Interviewer: The target is a DUF1330 domain-containing protein from Alphaproteobacteria: MAAYLIVQSTISDEAQNQKYRDAVVPLIARFGGKFIVRGAAVEALEGRHDGRRMVIFEFPSMDAIHAFWKSPEYVPVKKTREGAATLDVWAVAGVQ

The starting antibody Fv is: VH: QVQLVQSGAEVKKPGSSVKVSCKASGYTFNKHSIHWVRQAPGQGLEWMGIIRPIKNEPYYNQRFKGRVTITADESTSTAYMELSSLRSEDTAVYYCARENFLSLTFDYWGQGTLVTVSS VL: DIVMTQTPLSLSVTPGQPASISCRSSQSLDLGDDYTFLHWYLQKPGQSPQLLIYKVSNRFSGVPDRFSGSGSGTDFTLKISRVEAEDVGVYYCMQILRFTATFGQGTKLEIK

Structure prediction before any mutation:
Amino acid sequence: MAAYLIVQSTISDEAQNQKYRDAVVPLIARFGGKFIVRGAAVEALEGRHDGRRMVIFEFPSMDAIHAFWKSPEYVPVKKTREGAATLDVWAVAGVQ
Amino acid sequence: QVQLVQSGAEVKKPGSSVKVSCKASGYTFNKHSIHWVRQAPGQGLEWMGIIRPIKNEPYYNQRFKGRVTITADESTSTAYMELSSLRSEDTAVYYCARENFLSLTFDYWGQGTLVTVSS
Amino acid sequence: DIVMTQTPLSLSVTPGQPASISCRSSQSLDLGDDYTFLHWYLQKPGQSPQLLIYKVSNRFSGVPDRFSGSGSGTDFTLKISRVEAEDVGVYYCMQILRFTATFGQGTKLEIK
């Protein structure tokens, strides 16, 4: 059952955040993730949205997302975004 | 300066085991995975497996059916590949290679270890 | 398992002429823009393999600009604009996804 890692971010240091992206995407790929929405603008058809762009990765399972998120390799990668971006990150199971 | 230095050539009999070492230097050992790749005489490169040194967690090419054991010792910055139940077709040069964690390339390779399996 | 198929398996090229090597994967390697982990290695006679091109089109440090890579999805190409004597060896494409990697069969390049 596919699962989705959904990210919206506020970036205060673009150069440093690019270093984070360059490091995290190969790690996501290691755990089976791939982009299905890559920083797309969100069109609000009803309700409010805060204007942030949306990133969605598809993973083969919720377990794969958890393995990525809890991986010891992610610890130093996550630190590279401190002071450069604040993220909201969600994991949600897809339907069968 | 990144360097991978492998143990020396070995001659083995069929049915025995071999353990090849790969000593890494010039980088933070736990930051990069180590892969093992072999090459039989006159043949192409065959991927054998990977070790994630930070968790000492290997993944294997299923072709070897549990004959391969890949480990790492963080304290000595050394990866090991052990191949058991040796057959003549296991005669090959065995390479270790460091994986760059950003590009996922094998950016540095050991010098190779010739393992000869003969009666 | 992803199968990588190279063509041709052997090339004989006059010095100064171009060469082209094709690599095809059994399934798409596309993970999004700039994140296709398809690499090219050169193994010169008697040496360990060395990285040549990474992520489809990026030359590794020290690689001459006569080497170029291109492609997407399942089809990838390595080109040498003008072959030199030092380019002799076997060229391998490699994909890496998750915790596994697969090499193509290799393409032997010779000077005639």

Where do they meet?

Designer: All structures and binding changes here are computed, and none is confirmed by measurement. With each chain numbered sequentially, heavy Glu99 and Arg52 form salt bridges with target Arg30 and Glu73, respectively. Both chains pack against the helix carrying Arg30, and light CDR1 reaches the target strand around Phe35.

Interviewer: What does light G32F do?

Designer: The glycine grazes target Phe35 and Arg38. With phenylalanine, computed binding goes down sharply. No reliable pose emerges, but the loop may need glycine's small size or flexibility.

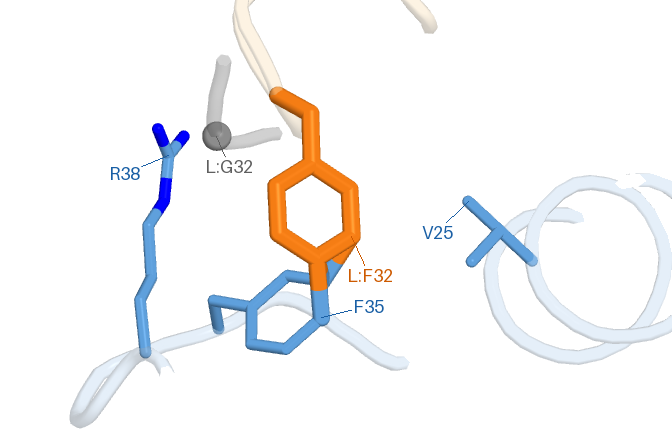
Light G32F near target Val25, Phe35 and Arg38, with the old side chain gray, the new one orange and target residues blue. Dashes in these pictures mark polar contacts in a single prediction; a bond that most other predictions lack is treated as absent in the text.

Interviewer: And heavy I54V with light R98G?

Designer: The isoleucine rests on target Pro72 and Glu73; the arginine touches target Gly32 and makes a backbone hydrogen bond to Arg30. Predicted affinity is lower. The pose is uncertain, though both shorter residues could sacrifice packing.

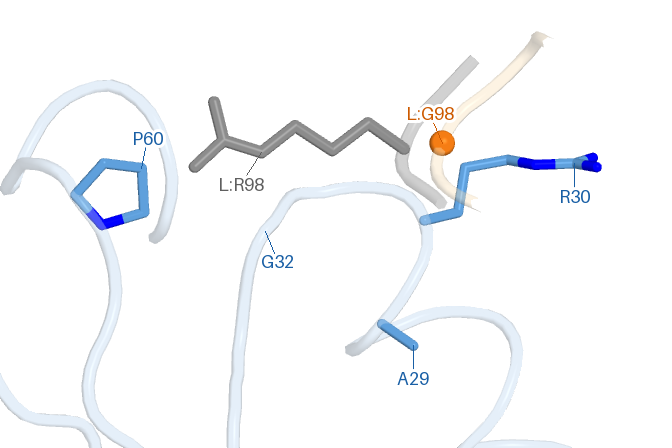
Light R98G beside target Ala29, Arg30 and Gly32.

Interviewer: What about heavy R52K with light L31Q and F99D?

Designer: The arginine pairs with target Glu73. The leucine contacts target Ala29 and Lys34 and bonds backbone to backbone with Phe35, while the phenylalanine covers target Arg30 and Phe31. This mutant is expected to reduce affinity greatly. Its placement is unresolved; making two hydrophobic contacts polar may contribute.

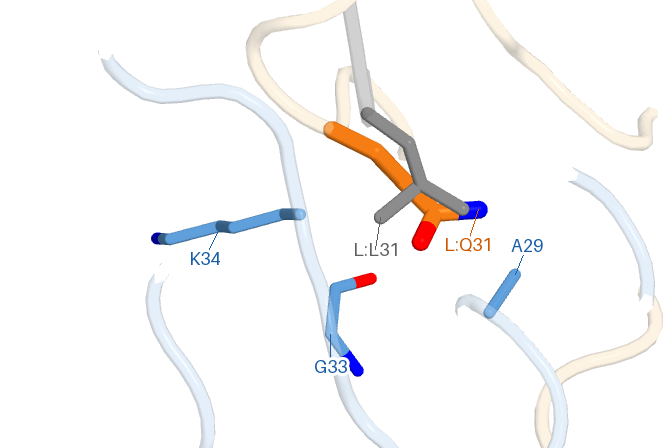
Light L31Q, overlaid on the earlier pose, near target Ala29, Gly33 and Lys34.

Interviewer: Heavy K55Y?

Designer: The lysine lies against target Pro72. Computed binding goes down. A ring can stack on proline in principle, but there is no dependable pose to explain this result.

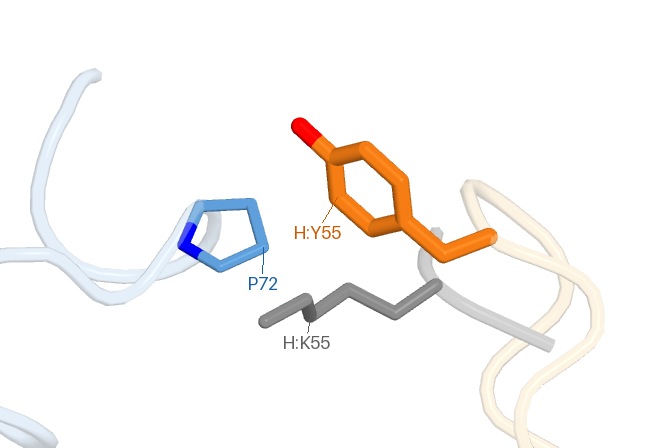
Heavy K55Y beside target Pro72.

Interviewer: How about heavy F101L with light G32A and F99Y?

Designer: Heavy Phe101 brushes target Pro26, the glycine skims target Phe35 and Arg38, and light Phe99 covers target Arg30 and Phe31. Predicted affinity is much lower. Although each substitution is conservative, the pose becomes uncertain, and their effects cannot be separated.

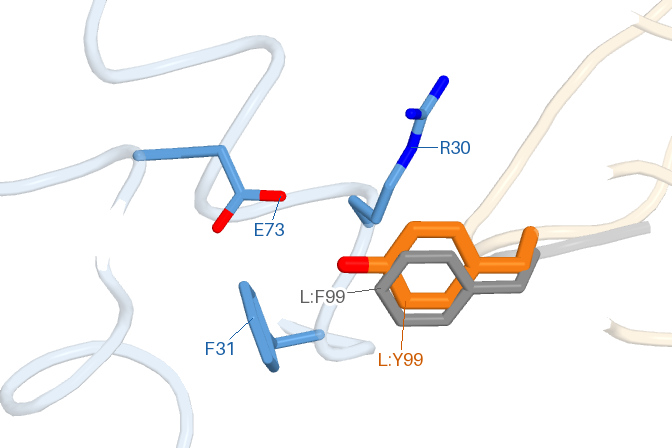
Light F99Y near target Arg30, Phe31 and Glu73.

Interviewer: Heavy L104F with light D33K?

Designer: The leucine sits against target Pro26 and Arg30, and the aspartate just reaches target Arg38. Computed binding drops steeply. Without a trustworthy pose, I can only suggest crowding at the helix or repulsion between lysine and Arg38.

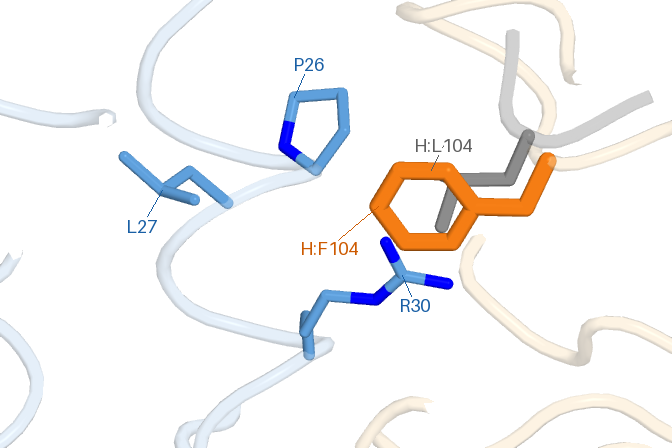
Heavy L104F beside target Pro26, Leu27 and Arg30.

Interviewer: What happens with heavy S33D and L104I plus light F99N?

Designer: The serine has no stable contact, while the leucine and phenylalanine both lean on target Arg30 and nearby residues. Predicted affinity is far lower, so the starting design remains the current lead. The geometry is unclear, but packing around Arg30 may suffer.

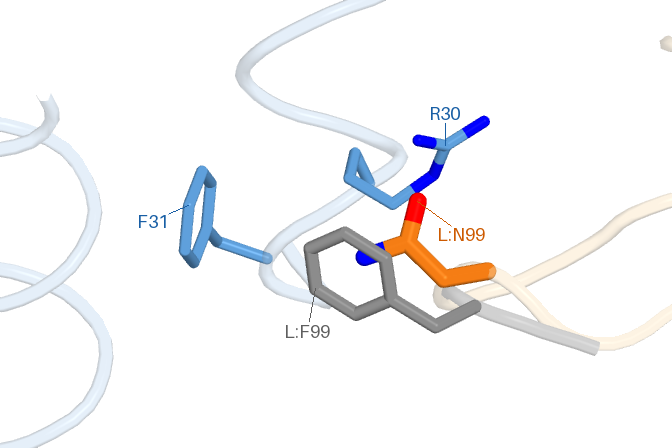
Light F99N, overlaid on the earlier pose, beside target Arg30 and Phe31.

Interviewer: And heavy S33F with light D33E?

Designer: Again, the serine lacks a steady partner and the aspartate grazes target Arg38. Computed binding goes up, making this the current lead. Heavy Phe33 packs against target Arg30 and Glu73, light Glu33 still only grazes Arg38, and light Arg98 loses its bond to Arg30. The ring's added packing is a plausible reason, though neither substitution is tested alone.

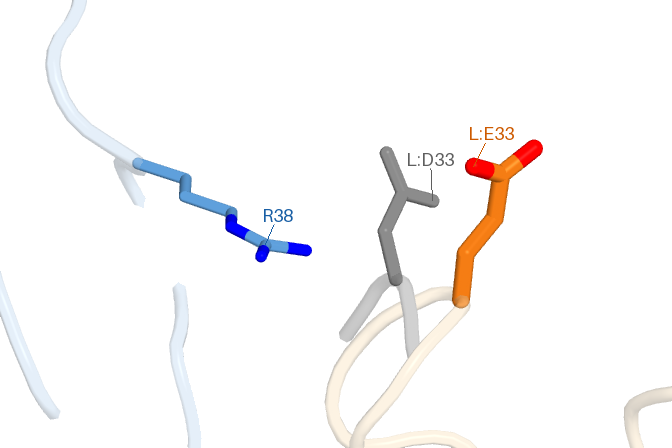
Light D33E beside target Arg38.

Interviewer: Light L31V?

Designer: In the current lead, the leucine contacts target Ala29 and Lys34. Valine is expected to enhance affinity and is carried forward. It keeps both contacts and restores the starting design's backbone bond with target Phe35, while light Arg98 regains its bond to target Arg30. A shorter hydrophobic side chain may let the backbones settle together.

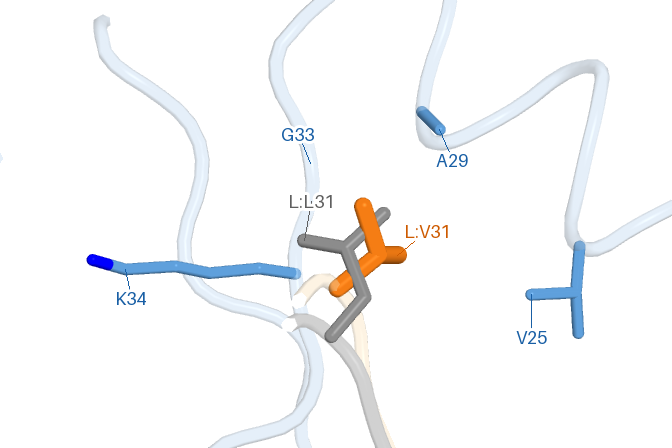
Light L31V among target Val25, Ala29, Gly33 and Lys34.

Interviewer: What does light I96T do?

Designer: The isoleucine makes only glancing contact with target Arg30. Predicted affinity is much lower with threonine, and no convincing pose emerges. So faint a contact does not explain the loss.

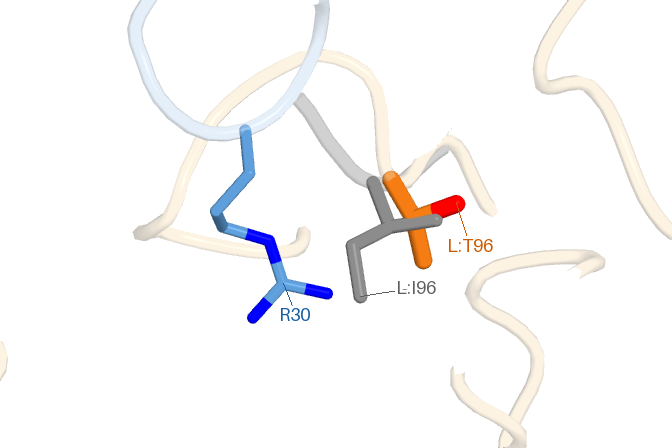
Light I96T, overlaid on the earlier pose, near target Arg30.

Interviewer: Heavy N56G with light E33D and F60A?

Designer: Only the glutamate has a steady target contact, now a backbone hydrogen bond to Arg38. Computed binding goes down. The aspartate merely brushes Arg38, and light Arg98 loses its bond to target Arg30. Those losses may matter, as may indirect effects of the other substitutions.

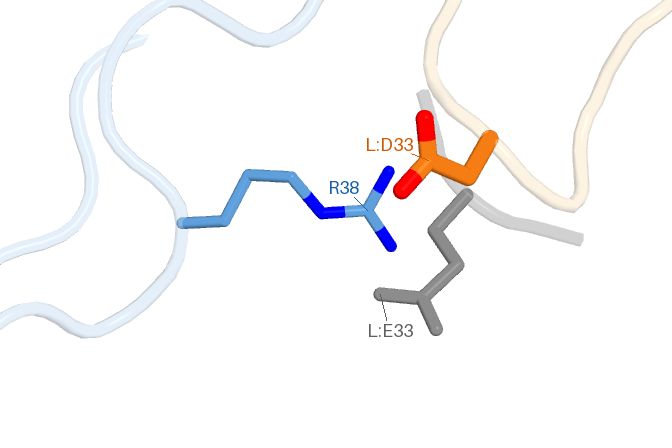
Light E33D beside target Arg38.

Interviewer: How about heavy F33S with light E33D and A101G?

Designer: The phenylalanine covers target Arg30 and Glu73, the glutamate bonds to target Arg38, and the alanine has no lasting contact. This mutant is expected to reduce affinity. The aspartate gains packing and a salt bridge with Arg38, and light Arg98's bond to Arg30 becomes backbone to backbone, but neither serine nor glycine holds the target. Lost ring packing or a looser light CDR3 might outweigh the bridge.

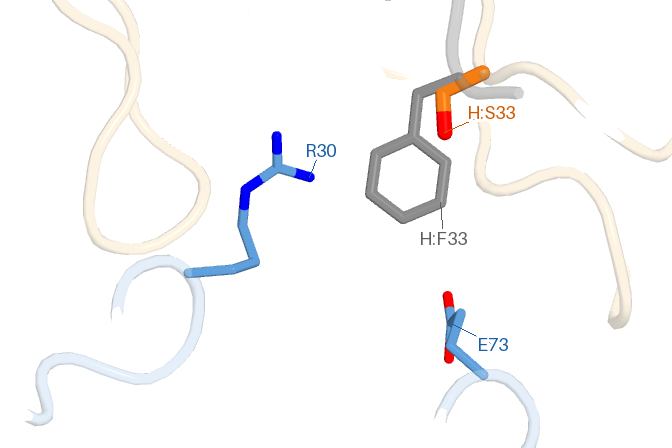
Heavy F33S near target Arg30 and Glu73.

Interviewer: Light I96P?

Designer: This is the isoleucine that skims target Arg30. Predicted affinity is essentially unchanged, and the current lead stays. Proline makes no steady contact; heavy Ile54 gains packing against target Glu73, while light Arg98 loses its Arg30 bond. Since proline is tolerated and threonine is not, nonpolar character may matter more here than direct contact.

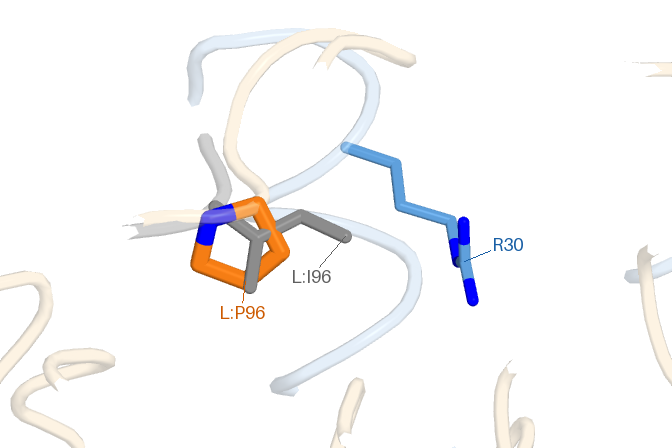
Light I96P near target Arg30.

Interviewer: And heavy F33E?

Designer: The ring lies against target Arg30 and Glu73. With glutamate, computed binding goes down. It forms a salt bridge with Arg30, which gains packing from heavy Leu104 but loses its bond with light Arg98. The new negative charge also sits near Glu73, so repulsion and the missing ring may outweigh the bridge.

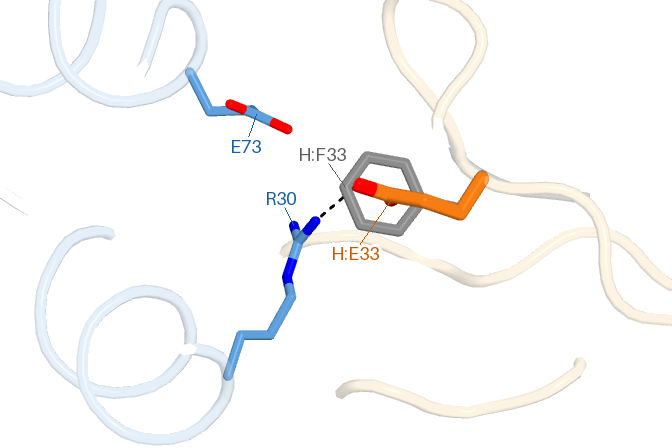
Heavy F33E beside target Arg30 and Glu73.

Interviewer: What about heavy F33S and P53I with light E33D?

Designer: The phenylalanine contacts target Arg30 and Glu73, the proline has no steady partner, and the glutamate bonds to target Arg38. Predicted affinity is higher, and this becomes the current lead. Light Asp33 packs against Arg38, and both it and light Asp30 form salt bridges there. Heavy Ile54 gains contact with Glu73, although the serine only grazes Arg30 and light Arg98 loses its Arg30 bond. Heavy Ile53 has no stable contact but may reshape its loop. The other two substitutions lower computed binding when combined with light A101G, so context seems to matter.

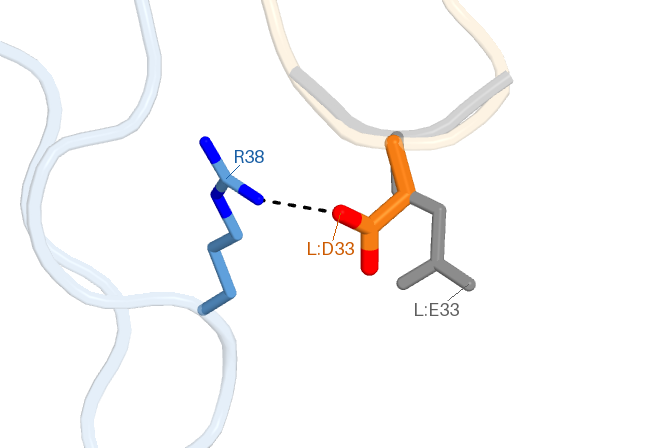
Light E33D near target Arg38.

Interviewer: Light D33E with light F99H?

Designer: The aspartate bridges to target Arg38, and the phenylalanine covers target Arg30 and Phe31. The pair is expected to reduce affinity. Histidine keeps that packing and adds a backbone bond with Arg30, but glutamate hardly reaches Arg38, and light Asp30 loses its bridge too. Losing both bridges is a likely cost, though histidine may contribute.

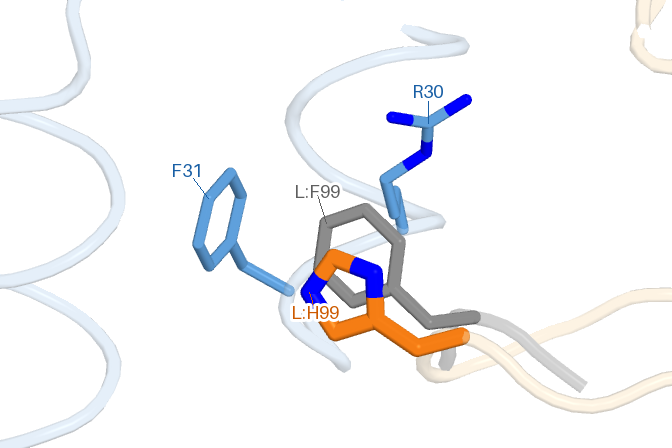
Light F99H beside target Arg30 and Phe31.

Interviewer: Which design comes out best overall?

Designer: The one that differs from the start by heavy P53I and light L31V. Its predicted affinity is far higher than the starting design's, with moderate confidence in the modelled interface. Its sequence is: VH: QVQLVQSGAEVKKPGSSVKVSCKASGYTFNKHSIHWVRQAPGQGLEWMGIIRIIKNEPYYNQRFKGRVTITADESTSTAYMELSSLRSEDTAVYYCARENFLSLTFDYWGQGTLVTVSS VL: DIVMTQTPLSLSVTPGQPASISCRSSQSLDVGDDYTFLHWYLQKPGQSPQLLIYKVSNRFSGVPDRFSGSGSGTDFTLKISRVEAEDVGVYYCMQILRFTATFGQGTKLEIK

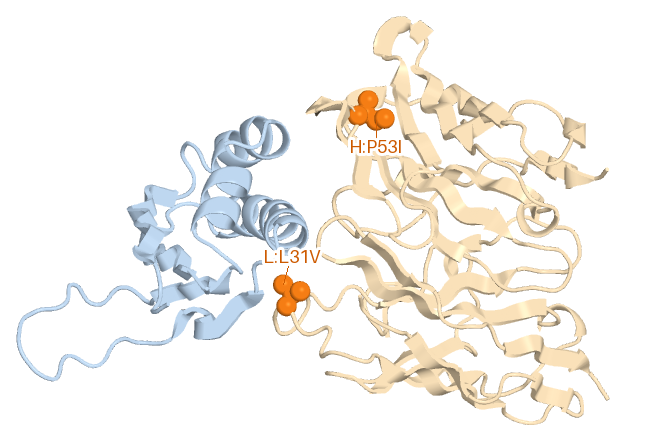
The final complex, with the target pale blue, the binder pale orange and the side chains from heavy P53I and light L31V as orange spheres.

Interviewer: So what does this target want from a binder?

Designer: The predictions favor hydrophobic cover along the target helix from Ala23 to Phe31, supplied by heavy Leu102 and Leu104 and light Tyr35, Phe37 and Phe99. At light position 31 they favor compact valine, with its backbone bonded to target Phe35. Heavy Ile54 and Lys55 cover target Pro72, perhaps helped indirectly by heavy Ile53, and light Arg98 lies against target Gly32.

They also favor matched charges: heavy Glu99 for target Arg30, heavy Arg52 for target Glu73, and light Asp30 and Asp33 for target Arg38, although aspartate's advantage over glutamate at light 33 appears to depend on context.

They argue against phenylalanine at light 32, threonine at light 96, tyrosine at heavy 55 and an acid at heavy 33, beside target Glu73. Every mutant replacing light Phe99 or heavy Leu104 also has lower predicted affinity, though always alongside other substitutions.